Tuning a nanobody against an acyl carrier protein

The target is an acyl carrier protein from Actinomycetota: MRKKGELVSDHTYEDRLAIREALQQFGRLNRPVAQLSDDSDLFAVGFTSHATVNVMLAIEDALDIEFPDELLNRSTFASIDSLAGAVQLSRGQL

The starting binder is a 122-residue nanobody: DVQLVESGGGSVQAGGSLRLSCAASGRIPSNTIMAWFRQAPGKEREFVVAIFWSSGVTSYADSVKGRFTISVDNAKDTVYLQMNSLKPEDTAVYYCAAGRLGRGSSPSEDYWGLGTQVTVSS

The site is mostly helical. One target stretch presents Tyr13, Leu17 and Ala18 among the acidic Glu14, Asp15 and Glu21, with Leu63 and Arg91 nearby in the fold. Numbering runs sequentially along each chain and follows no antibody scheme.

All structures and binding effects here are computed, and none is measured in a laboratory. Each candidate mutates the best design so far, called the parent sequence. At the outset, the nanobody has no reliably predicted position on the target.

F52H+T58G, in the binder's CDR2 loop, seems to diminish predicted affinity. The candidate is no more clearly placed than its parent, so contacts cannot explain the drop, and neither mutation can be singled out.

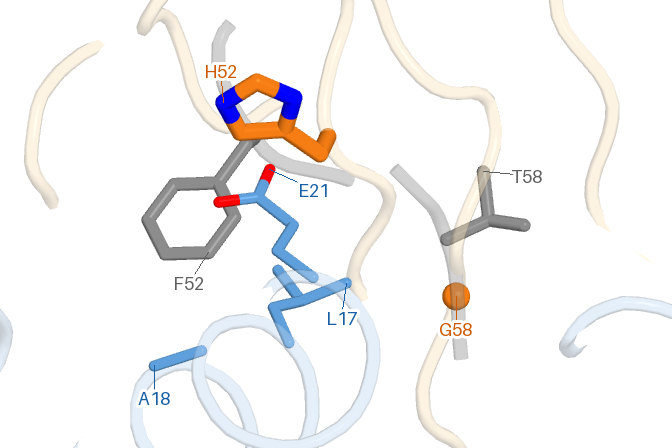
F52H+T58G near target Leu17, Ala18 and Glu21, with old side chains in gray, new ones in orange and target residues in blue. Each close-up shows one of several predicted models, with close polar atoms joined by dashes; the text follows the consensus of the predictions, so the two can differ.

As a result of F52G+P107K, predicted affinity is neither appreciably gained nor lost. Binder Gly52, stripped of its ring, only grazes target Leu17 and Glu21, while Lys107 in CDR3 finds no lasting partner. The parent sequence stays.

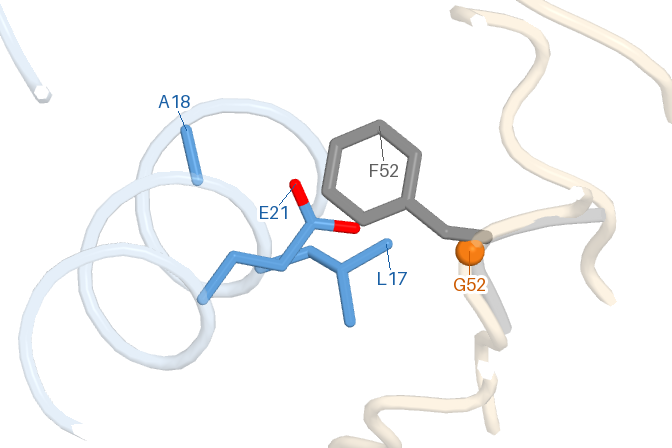
F52G beside target Leu17, Ala18 and Glu21.

Relative to the parent sequence, S55A is predicted to bind worse. It removes a hydroxyl from CDR2, but with neither version reliably docked, the cost cannot be traced to a particular bond.

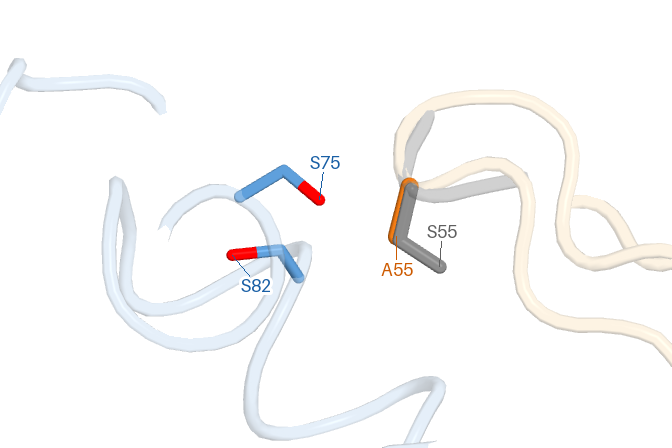
S55A near target Ser75 and Ser82, with the old binder laid onto the new pose.

For S55R+R100E, predicted binding heads downward. The pair adds a positive charge to CDR2 and reverses one in CDR3. Placement remains uncertain, and so does the cause.

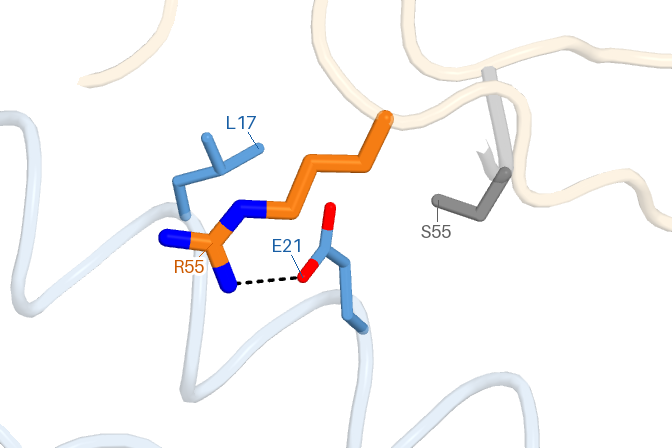
S55R with target Leu17 and Glu21.

The F52Y candidate's modelled grip is about as tight as before. Binder Tyr52 rests against target Leu17 and Glu21, so an aromatic ring can fit here, but its added hydroxyl brings no evident benefit. The starting design remains the parent.

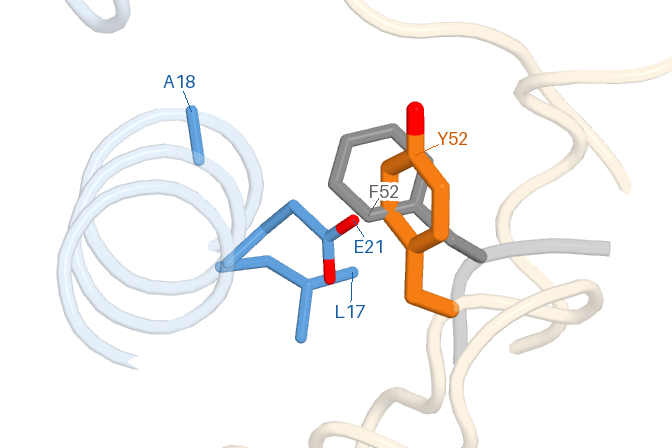
F52Y next to target Leu17, Ala18 and Glu21.

S106Y is expected to strengthen the complex greatly. The nanobody now takes a defined position, with Tyr106 in CDR3 lying against target His11 and Arg91 and hydrogen bonding to Asp15. Tyrosine offers a broad ring and carries its hydroxyl much farther out than serine does, which plausibly helps the loop settle onto this polar patch. This candidate becomes the parent sequence.

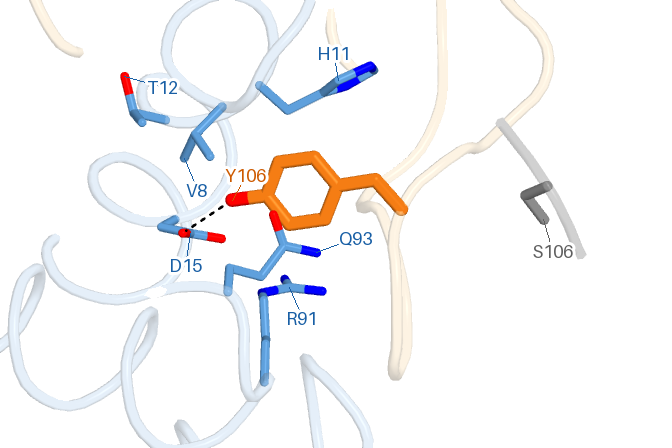
S106Y among target His11, Thr12, Asp15 and Arg91, with the old binder overlaid on the new pose.

G102S seems to enhance predicted affinity. The binder's Gly102, in CDR3, already hydrogen bonds through its backbone to target Glu14 and Arg91. Serine preserves those bonds and adds one from its side chain to Glu14, a likely source of the gain, since a carboxylate readily accepts a bond from a hydroxyl. Meanwhile, binder Tyr106 loses its contacts with target His11, Asp15 and Arg91, so those particular contacts may not be the whole reason the tyrosine helps. G102S is carried forward.

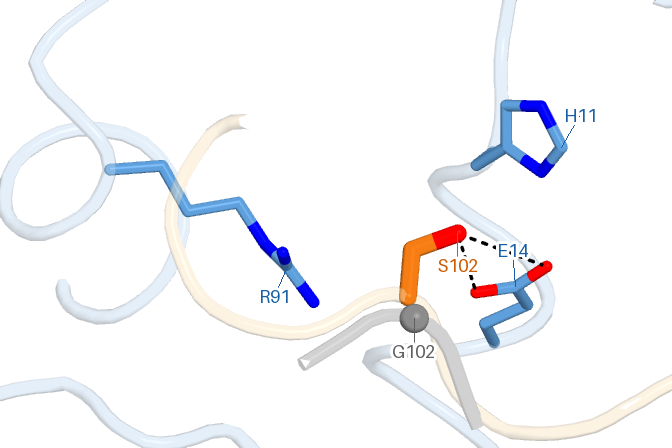
G102S with target His11, Glu14 and Arg91.

As a result of S105Y, a great deal of predicted affinity is lost. Binder Ser105 hydrogen bonds to the backbone of target Arg91, whereas tyrosine makes no stable contact. The nanobody shifts, and although its Tyr106 again meets target His11, its Leu101, Ser102 and Arg103 lose their links to target Leu63, Arg91 and Asp61, respectively. The ring probably cannot fit where the short serine reaches the backbone.

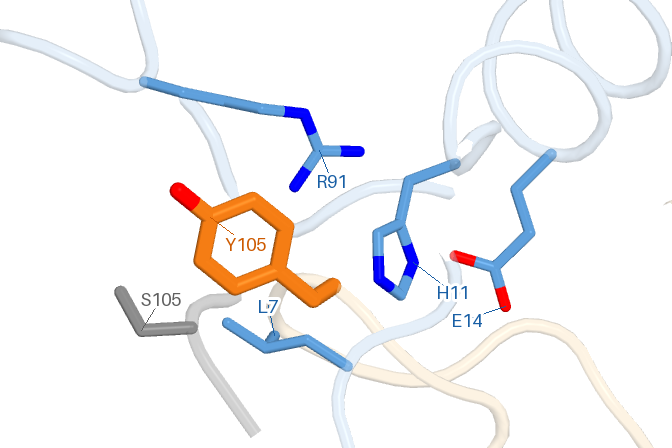
S105Y near target Leu7, His11, Glu14 and Arg91, with the old binder laid onto the new pose.

Relative to the parent sequence, L101I is predicted to bind worse. Leu101 in CDR3 nestles among target Glu14, Ala18, Ala62 and Leu63, and isoleucine retains only Leu63. The side chains are equal in size, so shape is the likely issue: isoleucine branches closer to the backbone and seems to fill this space less well.

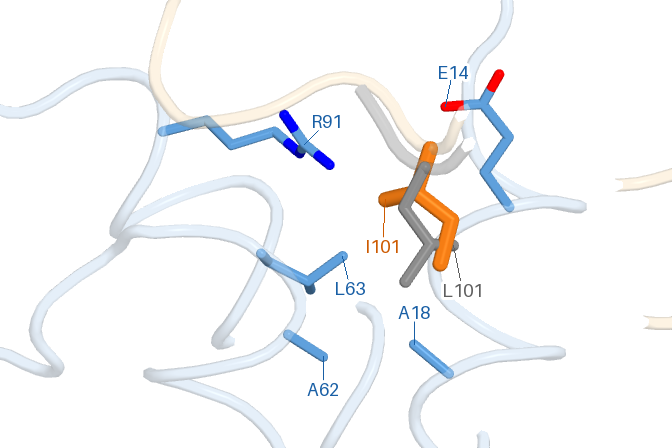
L101I among target Glu14, Ala18, Ala62 and Leu63.

With I51P, the direction of computed binding is steeply downward. Ile51 in CDR2 only brushes target Leu17, yet proline leaves the nanobody without a dependable pose. Proline restricts the backbone and lacks an amide hydrogen, so it may distort the strand that supports the loop.

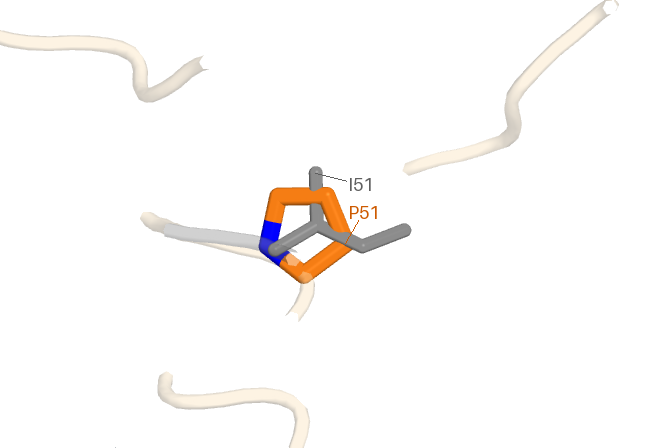
I51P, with the variant laid onto the earlier design's pose and no target residue close enough to draw.

The I33V candidate's predicted grip is far looser than before. Ile33 in CDR1 sits against target Leu17, and with valine the complex is no longer reliably placed. Valine is just one carbon smaller, which suggests that this hydrophobic contact depends on isoleucine's full reach.

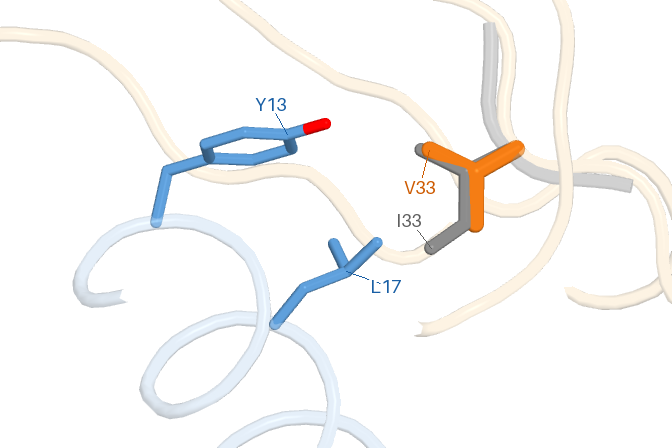
I33V beside target Tyr13 and Leu17.

G99H+D110K is expected to weaken the complex severely. Locally, both CDR3 mutations look attractive. His99 presses against target Glu14 and hydrogen bonds to it, where glycine has no stable contact, and Lys110 replaces a like-charge encounter with that glutamate by a salt bridge. But the nanobody moves: its Ile33 gains contact with Glu14, while its Leu101 comes off that residue and its Val57 leaves target Glu21. The new bonds apparently fail to repay the disturbed fit.

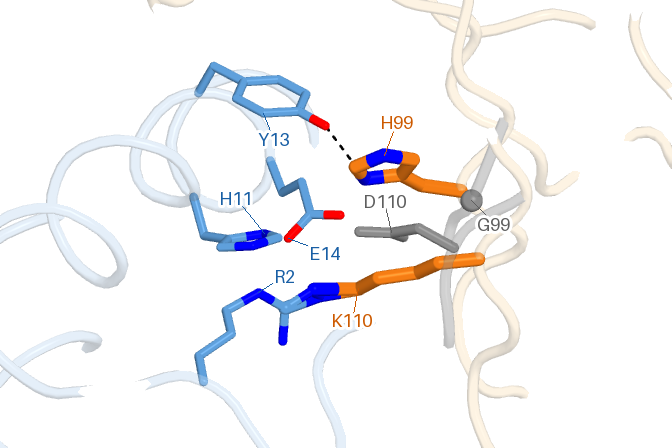
G99H+D110K near target Arg2, His11, Tyr13 and Glu14, with the old binder overlaid on the new pose.

L101F seems to diminish predicted affinity sharply. The binder's leucine fits against target Glu14, Ala18, Ala62 and Leu63, while the phenylalanine version has no trustworthy placement. The ring is hydrophobic too, but probably too bulky and rigid for the space.

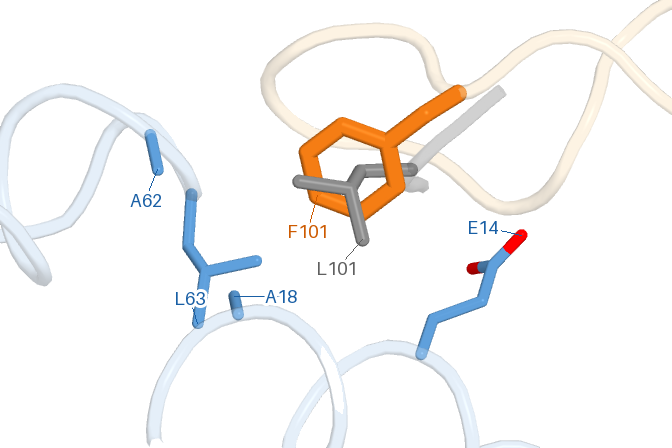
L101F with target Glu14, Ala18, Ala62 and Leu63.

As a result of L101A, much of the computed affinity is lost. Again the pose becomes uncertain, this time presumably because a methyl group cannot reach the surfaces that leucine covers. With smaller, larger and differently branched replacements all faring worse, binder position 101 appears to need a close match in shape.

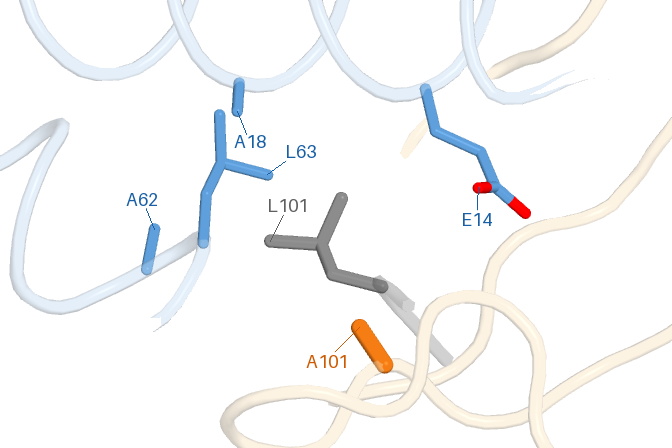
L101A with target Glu14, Ala18, Ala62 and Leu63.

Relative to the parent sequence, V57H is predicted to bind far worse. Val57 in CDR2 lies against target Arg20, Glu21 and Gln24. Histidine keeps these neighbors, reaches target Ala34 and hydrogen bonds to Glu21, but the nanobody is displaced. Its Ile33 and Thr58 pick up target Tyr13 and Arg20, while its Phe52 and Leu101 part from target Leu17 and Ala62. The lost hydrophobic packing may matter more than everything gained.

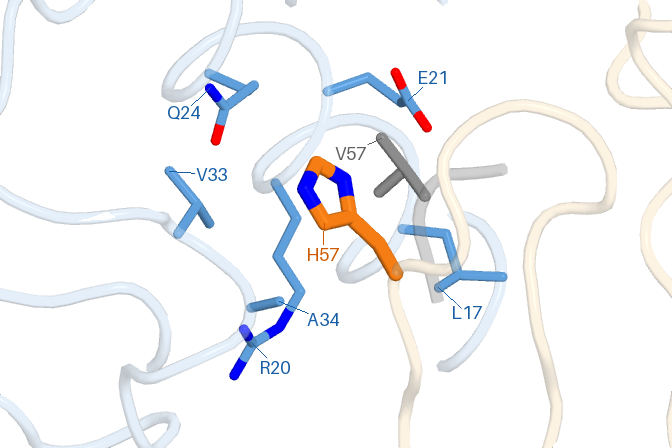
V57H among target Leu17, Arg20, Glu21, Gln24 and Ala34.

For R100Q+P107A, predicted binding heads upward. Binder Arg100 only skims target Glu14, and Gln100, Pro107 and Ala107 all lack a persistent target contact. The visible effects lie elsewhere in CDR3: Tyr106 settles against target His11 and Asp15 and recovers its hydrogen bond to Asp15, while Leu101 gives up target Ala62. The pair may let the loop sit more comfortably, though neither mutation is tested alone. Both join the parent sequence.

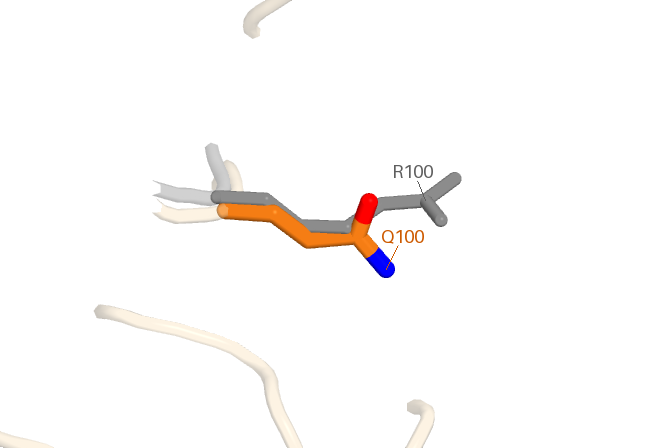
R100Q, with no target residue near enough to draw.

The G99H candidate's modelled grip is much looser than before. The histidine makes only glancing contact with target Tyr13 and Glu14, and the nanobody shifts. Binder Phe37 leaves target Val8 and binder Ser59 leaves target Leu17, although a like-charge pairing of binder Asp62 with target Asp38 also disappears. Both candidates containing His99 move and fare badly, suggesting that glycine, despite making no lasting contact, is useful for taking up so little room.

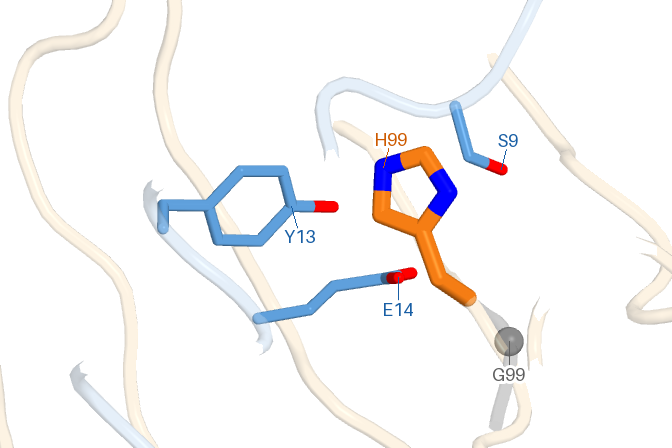
G99H near target Ser9, Tyr13 and Glu14, with the old binder laid onto the new pose.

G104T is expected to weaken the complex greatly. The backbone of binder Gly104 hydrogen bonds to target Arg91 and to the backbone of Leu63, whereas threonine merely grazes target Asp64. Binder Ser102 and Ser108 also lose bonds to target Arg91 and Glu14, respectively, and separating binder Asp62 from target Asp38 does not compensate. A branched side chain probably prevents the close approach or tight turn that glycine permits.

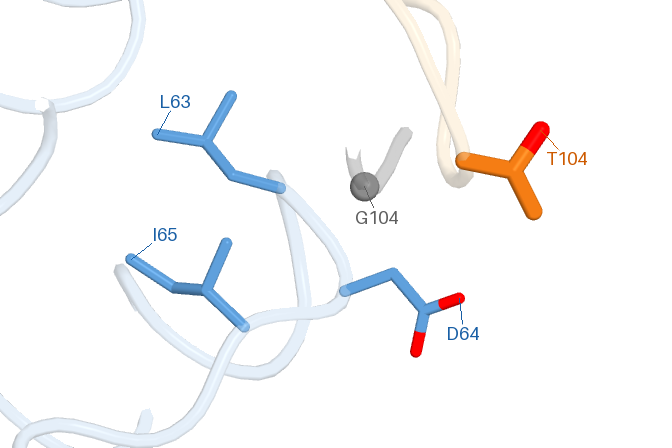
G104T beside target Leu63, Asp64 and Ile65.

The best design carries R100Q+G102S+S106Y+P107A, has a confidently modelled interface and is predicted to bind far better than the start: DVQLVESGGGSVQAGGSLRLSCAASGRIPSNTIMAWFRQAPGKEREFVVAIFWSSGVTSYADSVKGRFTISVDNAKDTVYLQMNSLKPEDTAVYYCAAGQLSRGSYASEDYWGLGTQVTVSS

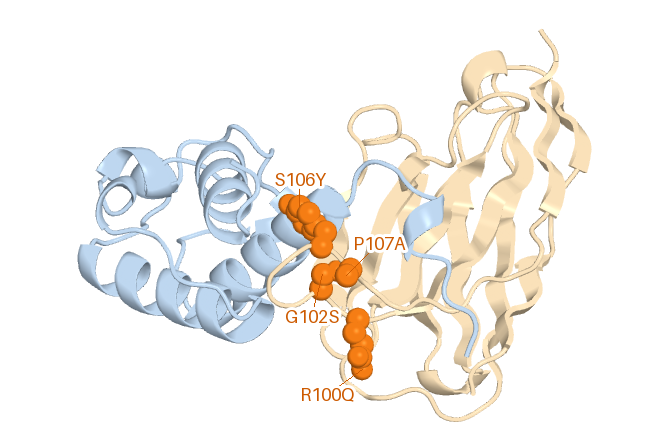
The whole final complex, with the target in pale blue, the binder in pale orange and the side chains that differ from the start as orange spheres.

Against this target, the predictions favor a closely fitted CDR3. They favor tyrosine at binder position 106, lying across target His11, Thr12, Asp15 and Arg91, and leucine at 101, fitted against target Glu14, Ala18 and Leu63. Around these, the binder does best with small residues: Ser102 to bond with target Glu14, Gly104 and Ser105 to approach the target backbone, and Gly99 to leave room. Binder Gln100 and Ala107 are favored as a pair, apparently for an indirect effect.

Beyond CDR3, the favored design covers target Leu17 with binder Ile33 and Phe52, keeps a compact Val57 against target Arg20, Glu21 and Gln24, and retains the binder's Ile51 as likely support. Its framework residues Phe37, Phe47 and Trp112 cover the patch formed by target Val8 and Tyr13, though no candidate tests them. The predictions argue against proline at binder position 51, trimming 33, reshaping 101, and adding bulk at 57, 99, 104 or 105. Even a new hydrogen bond or salt bridge is a poor trade here when it comes with a shift that pulls existing packing apart.